The target was an acyltransferase from Actinomycetota, possibly a single domain of it.

Target sequence: MFPQTTIFGEKYIRIGTDTMIGSNVALSAGMMPGQECFSDPVVSIGDRVLIGRGSGIVGHLSIVIEDDVWTGHNVYITDQNQDHVE

Starting antibody Fv, numbered sequentially along each chain: VH: EVQLVESGGGLVQPGGSLRLSCAASGFTLDDAIMHWVRQAPGKGLEWVASISSDIDVEYYADSVKGRFTISADTSKNTAYLQMNSLRAEDTAVYYCARTSAKRSSGGLDYWGQGTLVTVSS VL: DIQMTQSPSSLSASVGDRVTITCRASQSIRNYLAWYQQKPGKAPKLLIYSASTLQSGVPSRFSGSRSGTDFTLTISSLQPEDFATYYCQQDLRFFELTFGQGTKVEIK

Co-folded model of the target and the binder:
């Protein structure tokens, strides 16, 4: 159950068992317009993850949150800058 | 240093009400899941209720659903257990305990000293 | 519901003995199991979490292991302060915790 969670691109988001998501969380697996999907899933959240209220997870290429991670509240996780770092 | 201090126990008649408090120090309630666990005299441990202020969820054991309410006041860093419609079988020492966000798996790493609730005519 | 069956209910042992206590889960709980020690009139104390990880400050004579849904707490050489009641507890889900019924370890 994910009360007040905003989800975009749910076809590319996987969430493990017993994971808890706080209120006002944004989960997005989006590509820029015209961009191809680079992985399936783009956002992979493991088992027993706790994503605190007000957090955002915004994947473009690949975000993996492993089992048993607690993010805390108001955390922002993205891979957009990491896509082009060389 | 982490501490949990329960208060509010006492003697109450069947059908009565009581409110337990668990004052926390050394961490913020947002960084933990808080639990009430009770132990009847000479018996084992029984989970009662849990709350996470971080994700705004509450869970109850079937034996207390509809009668007990767990809550938290993050400004006072205190969790509560409101117990209504008390029965003799609710007689127990009530502990508060936490699951810390600093752990990957869990366990109840800190417990309070317990507060005795006696439900008797 | 996940049930934890703990055995034995009690045992008698002497100082220096190797003591083994088992818990069986009614379904897979992976490694999400904790062990507690409780002395009379005191709150429980966490010994082991994640089936085998020793809590800080707990003596190394305590160890935990898992084989499928069977979990074992071992005390390699029992000390006088280890006479207590021990509980296992599953925490596969952050909520809906379940404890075993306890094992009392008594002096022989």
């Amino acid at each position: 159950m994910f009360p007040q969670t905003t989800i975009f691109g749910e076809k590319y988001i996987r969430i493990g068992t017993d994971t808890m998501i706080g209120s006002n969380v944004a989960l997005s697996a989006g590509m820029m317009p015209g961009q191809e999907c680079f992985s399936d899933p783009v956002v992979s959240i493991g088992d027993r993850v706790l994503i605190g209220r007000g957090s955002g997870i915004v994947g473009h290429l690949s975000i993996v949150i492993e089992d048993d991670v607690w993010t805390g509240h108001n955390v922002y996780i993205t891979d957009q800058n990491q896509d082009h770092v060389e | 240093e982490v501490q949990l201090v329960e208060s509010g126990g006492g003697l109450v008649q069947p059908g009565g009400s009581l409110r337990l408090s668990c004052a926390a120090s050394g961490f913020t309630l947002d960084d933990a899941i808080m639990h009430w666990v009770r132990q009847a005299p000479g018996k084992g441990l029984e989970w009662v209720a849990s709350i996470s202020s971080d994700i705004d969820v509450e869970y109850y054991a079937d034996s207390v659903k509809g009668r007990f309410t767990i809550s938290a006041d993050t400004s006072k860093n205190t969790a509560y257990l409101q117990m209504n419609s008390l029965r003799a079988e609710d007689t127990a020492v009530y502990y508060c305990a936490r699951t810390s966000a600093k752990r990957s798996s869990g366990g109840l790493d800190y417990w309070g000293q317990g507060t005795l609730v006696t439900v008797s005519s | 519901d996940i049930q934890m069956t703990q055995s034995p209910s009690s045992l008698s042992a002497s100082v220096g003995d190797r003591v083994t206590i088992t818990c069986r889960a009614s379904q897979s709980i992976r490694n999400y199991l904790a062990w507690y020690q409780q002395k009379p009139g005191k709150a429980p104390k966490l010994l082991i979490y994640s089936a085998s990880t020793l809590q800080s400050g707990v003596p190394s004579r305590f160890s935990g292991s898992r084989s499928g849904t069977d979990f074992t707490l071992t005390i390699s050489s029992l000390q006088p302060e280890d006479f207590a009641t021990y509980y296992c507890q599953q925490d596969l889900r952050f909520f809906e915790l379940t404890f075993g019924q306890g094992t009392k370890v008594e002096i022989k």

All structures and outcomes described here were predicted by a model, and none was tested in an experiment.

## Round 1: heavy D54Y

Heavy Asp54, in CDR-H2, was swapped for tyrosine. The aspartate had hydrogen-bonded to target His73 and, backbone to backbone, to target Arg53. Predicted affinity decreased. The variant could not be placed reliably, but an aromatic ring may have been too bulky for a site holding a short, polar side chain. The starting design remained the running best.

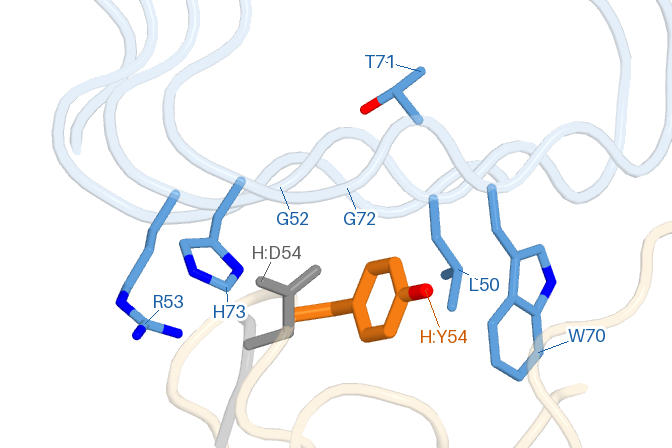
Heavy D54Y near target Arg53, Trp70 and His73, with the old side chain gray, the new one orange and target residues blue. In every panel, a dashed line is a polar contact in that particular model; the discussion ignores those that don't recur across predictions.

## Round 2: light Y32W

Tryptophan replaced light Tyr32, a CDR-L1 residue that lay against target Arg48 and Asp68 and hydrogen-bonded to the latter. The swap was predicted to diminish binding and was dropped. Its contacts were uncertain, though losing the hydroxyl plausibly cost the bond to the aspartate.

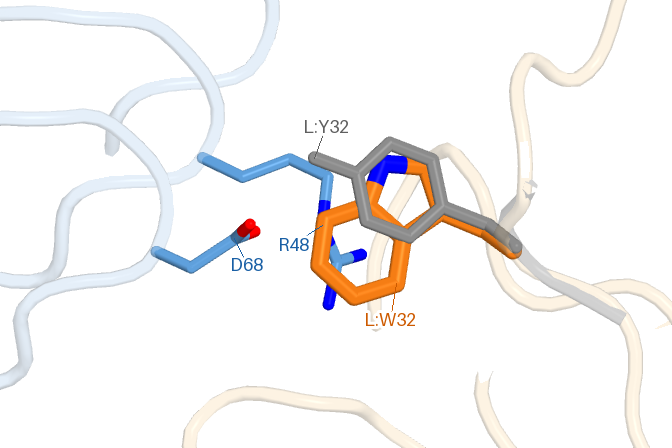
Light Y32W, overlaid on the earlier design's pose, beside target Arg48 and Asp68.

## Round 3: heavy D54P

Heavy Asp54, with its hydrogen bonds to target Arg53 and His73, was changed to proline. Computed binding went down, and the aspartate stayed. No dependable binding geometry emerged. Proline lacks both a polar side chain and a backbone NH, so it may have been unable to sustain those bonds.

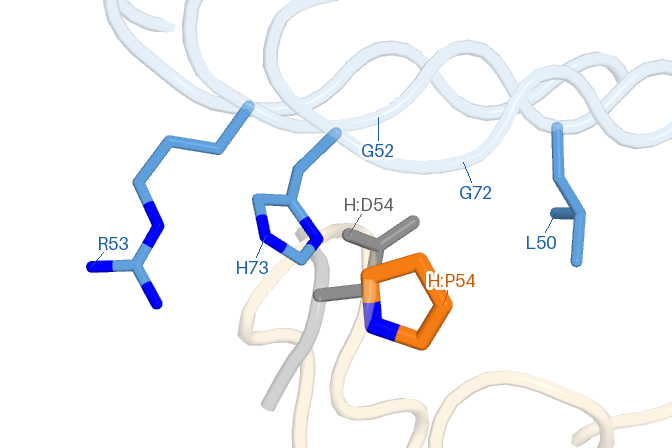
Heavy D54P with target Gly52, Arg53 and His73.

## Round 4: heavy D54H

Histidine took the place of the same heavy Asp54, the partner of target Arg53 and His73. Predicted affinity was lower than for the running best, and the variant's placement was unclear. Since histidine can form hydrogen bonds, the results at this position suggested that aspartate's small size or negative charge mattered beyond polarity alone.

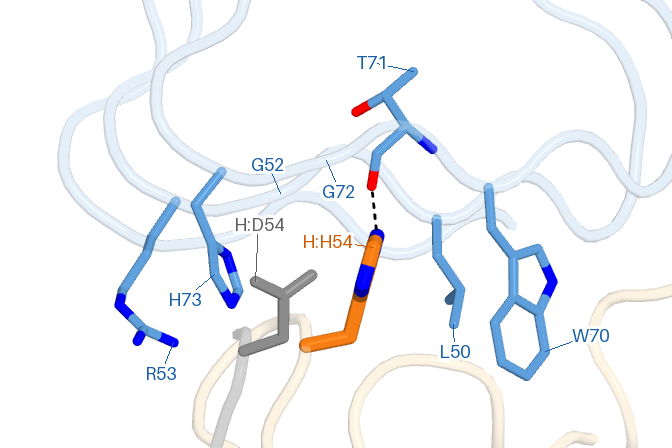
Heavy D54H with target Arg53, Trp70 and His73.

## Round 5: heavy A101R

In CDR-H3, heavy Ala101 rested against target Trp70 and was swapped for arginine. This was predicted to boost binding, and the variant became the running best. Arginine kept the Trp70 contact and added hydrogen bonds to the backbone of target Trp70 and Thr71, probably reaching carbonyls that alanine could not engage. That gain apparently outweighed the loss of packing between light Arg93 and target Asp18.

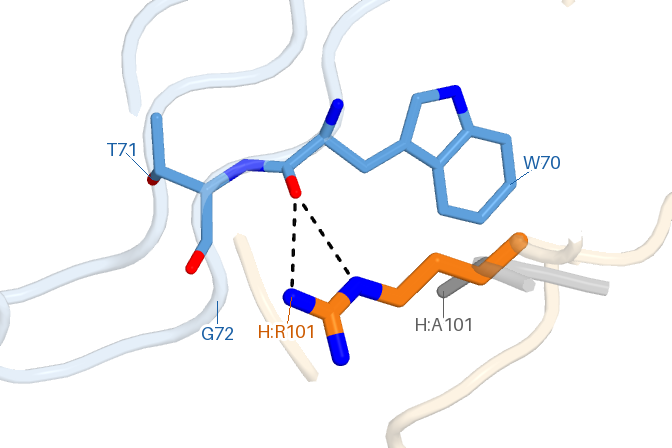
Heavy A101R beside target Trp70, Thr71 and Gly72.

## Round 6: heavy D30N

Heavy Asp30 of CDR-H1, which touched target His73 in the running best, became asparagine. The swap was expected to reduce affinity and was not kept. The new contacts could not be assigned. Asparagine has a similar shape but no charge, so it may have weakened an attraction to target Arg53, the aspartate's salt-bridge partner in the starting design.

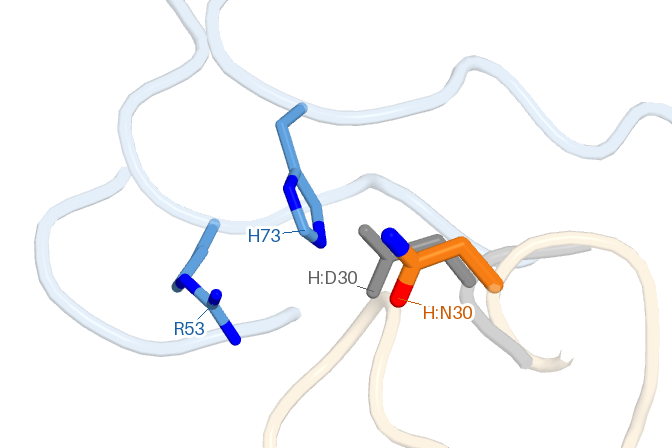
Heavy D30N with target Arg53 and His73.

## Round 7: light R30Y

Tyrosine was substituted for light Arg30 in CDR-L1, which formed salt bridges with target Asp47 and Asp67. Computed binding went down sharply. The model gave no trustworthy arrangement for the complex, but a neutral ring presumably could not replace a positive charge facing two carboxylates.

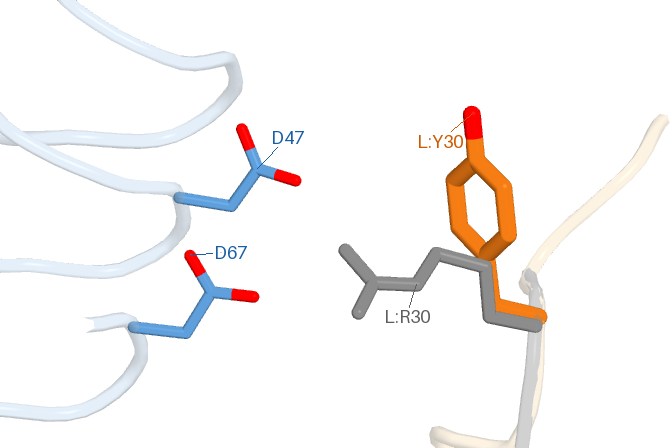
Light R30Y, superimposed on the earlier design's pose, near target Asp47 and Asp67.

## Round 8: heavy I55N

Heavy Ile55, packed against target Met20 and Gly22 from CDR-H2, was swapped for asparagine. Predicted affinity was far lower, and the running best stood. Although the variant's contacts were unresolved, a polar amide was probably a poor match for this largely nonpolar surface.

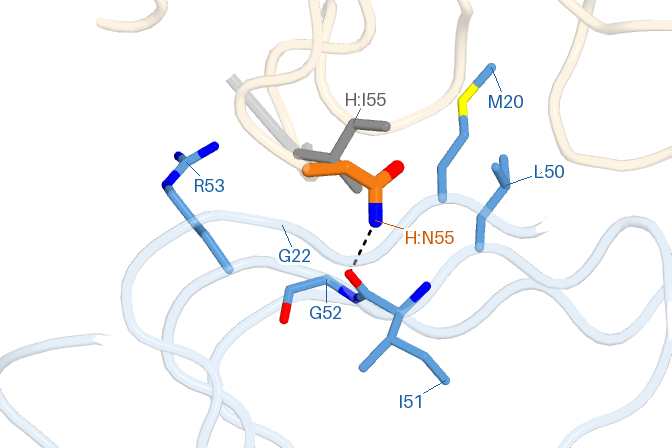
Heavy I55N among target Met20, Gly22 and Leu50.

## Round 9: heavy I33V

Valine replaced heavy Ile33, a CDR-H1 residue in contact with target Trp70. The change was predicted to diminish binding and was set aside. The modelled complex was too uncertain to interpret, but a side chain one carbon shorter may have fitted less snugly against the indole ring.

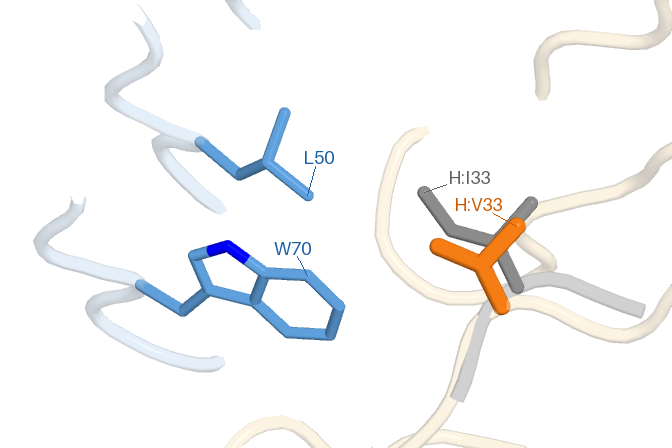
Heavy I33V with target Leu50 and Trp70.

## Round 10: light F95N

Light Phe95 of CDR-L3, which leaned on target Met20, was changed to asparagine. Predicted affinity decreased steeply, and no reliable placement was found. Methionine packs well against aromatic rings, and a small amide likely left it poorly covered.

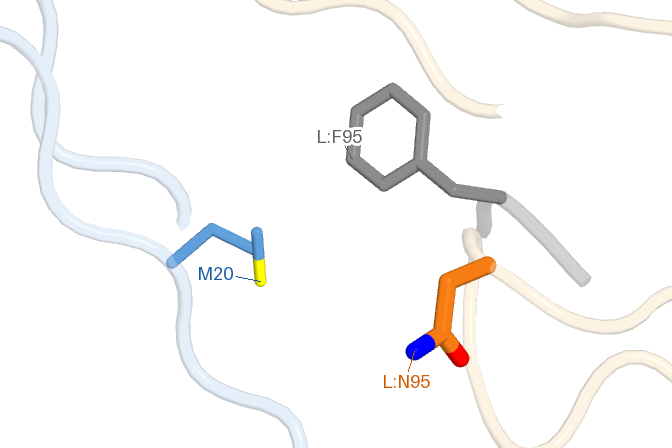
Light F95N, laid over the earlier design's pose, next to target Met20.

## Round 11: light R30H

Light Arg30, still paired with target Asp47 and Asp67, was swapped for histidine. Computed binding went down, so arginine was retained. Where the histidine sat remained unclear. Being shorter and mostly uncharged at neutral pH, it was unlikely to reproduce the salt bridges.

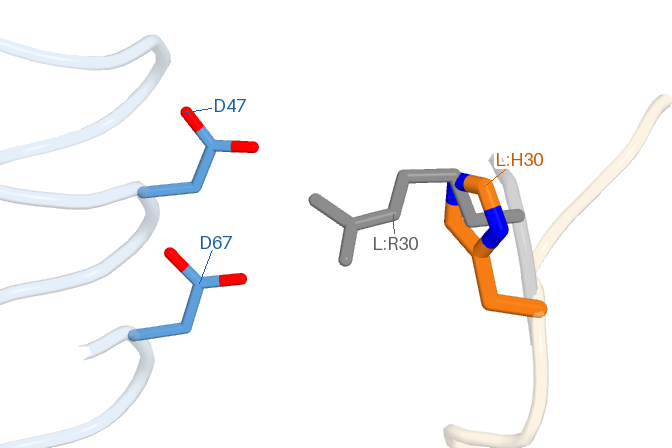
Light R30H with target Asp47 and Asp67.

## Round 12: heavy I55L

Heavy Ile55, the neighbour of target Met20 and Gly22, was exchanged for its isomer leucine. Predicted affinity increased, and the swap joined heavy A101R in the running best.

Leucine kept both contacts, extended to target Leu50, Ile51 and Gly52, and made a backbone-to-backbone hydrogen bond with target Ser23. The adjacent heavy Asp54 gained a hydrogen bond to target Trp70 and packing against Trp70 and His73, while heavy Thr99 and light Phe94 lost touch with that tryptophan. Branching one carbon farther from the backbone seemed to let the side chain, and its loop, settle more closely.

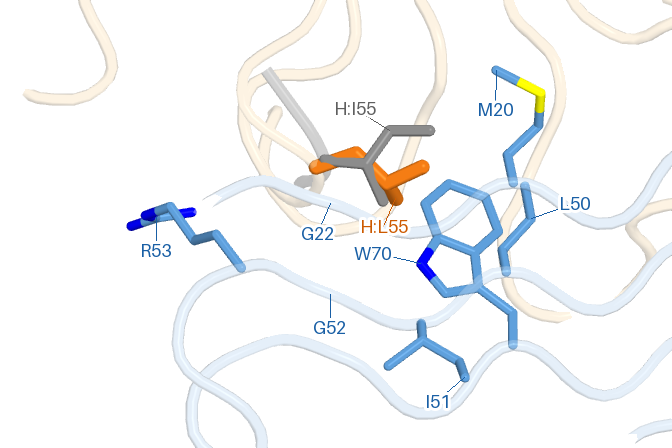
Heavy I55L among target Met20, Gly22, Leu50, Ile51 and Gly52.

## Round 13: light R30L

Leucine replaced light Arg30, which in the new running best formed a salt bridge only with target Asp47. The swap was expected to reduce affinity greatly and was discarded. No firm contacts could be read. Aromatic, polar and aliphatic replacements had all fallen short, pointing to a need for arginine's charge and reach.

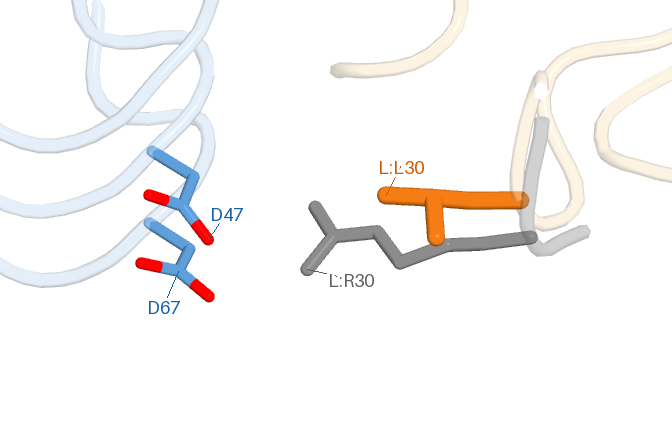
Light R30L, overlaid on the earlier design's pose, near target Asp47 and Asp67.

## Round 14: heavy L55V

Heavy Leu55 was shortened to valine. It had covered target Met20, Gly22, Leu50, Ile51 and Gly52 and shared a backbone hydrogen bond with target Ser23. Predicted affinity was much lower, and leucine stayed.

Valine touched only target Gly22 and Leu50. Heavy Asp54 lost its hydrogen bond and packing with target Trp70, and light Leu92 lost contact with target Asp18, although heavy Thr99 regained the tryptophan. Hydrophobicity alone therefore appeared insufficient here without the length and shape to fill the site.

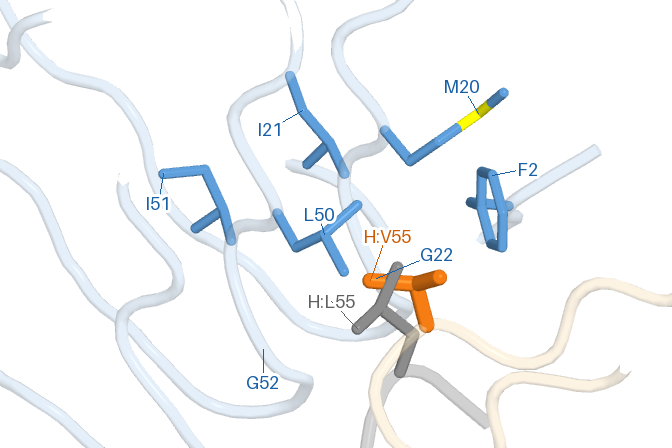
Heavy L55V with target Met20, Gly22 and Leu50.

## Round 15: heavy S104I

Isoleucine replaced heavy Ser104 in CDR-H3. The serine had hydrogen-bonded through its backbone to target Arg48 and through its side chain to the backbone of target Asp68. Computed binding went up, and the swap was kept.

Isoleucine gave up those bonds and packed against target Leu50, Asp68 and Trp70. Heavy Leu55 also reached target Trp70, and heavy Ser105 gained a hydrogen bond to target Arg48. Burying more nonpolar surface, with a neighbour engaging the arginine, probably more than repaid the lost bonds.

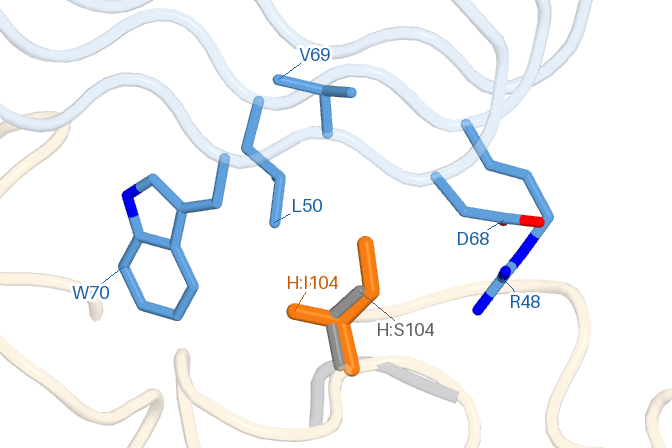
Heavy S104I among target Arg48, Leu50, Asp68 and Trp70.

## The final design

The best design overall carried heavy I55L/A101R/S104I and an unchanged light chain. Its predicted affinity was far higher than the starting design's, and its interface was modelled with moderate confidence.

Final sequence: VH: EVQLVESGGGLVQPGGSLRLSCAASGFTLDDAIMHWVRQAPGKGLEWVASISSDLDVEYYADSVKGRFTISADTSKNTAYLQMNSLRAEDTAVYYCARTSRKRISGGLDYWGQGTLVTVSS VL: DIQMTQSPSSLSASVGDRVTITCRASQSIRNYLAWYQQKPGKAPKLLIYSASTLQSGVPSRFSGSRSGTDFTLTISSLQPEDFATYYCQQDLRFFELTFGQGTKVEIK

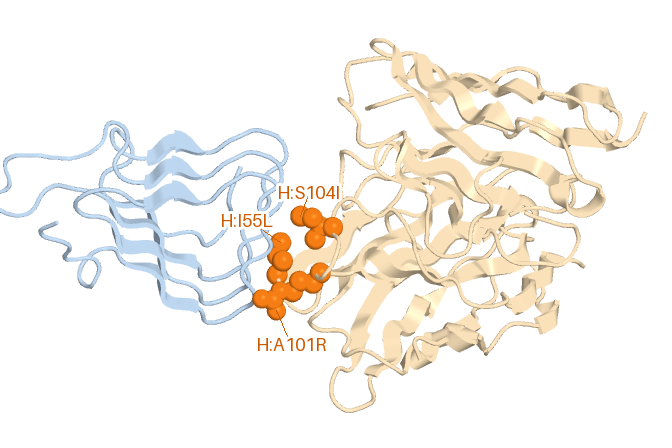
The whole final complex, with the target pale blue, the binder pale orange and the side chains of heavy I55L/A101R/S104I as orange spheres.

## What the predictions favored

The predictions favored close hydrophobic cover over target Met20, Leu50 and Trp70, supplied by leucine at heavy 55, isoleucines at heavy 33 and 104, and phenylalanine at light 95. Around that patch they favored specific polar partners: heavy Asp30 and Asp54 beside target Arg53 and His73, heavy Arg101 reaching the backbone of target Trp70 and Thr71, light Arg30 facing target Asp47 and Asp67, and light Tyr32 bonding to target Asp68.

The swaps to avoid most, judged by predicted affinity, were those that removed the arginine at light 30, put asparagine against target Met20, or shortened heavy 55 to valine. Smaller but clear predicted losses came from replacing heavy Asp30 or Asp54, trimming heavy Ile33, or enlarging light Tyr32 to tryptophan.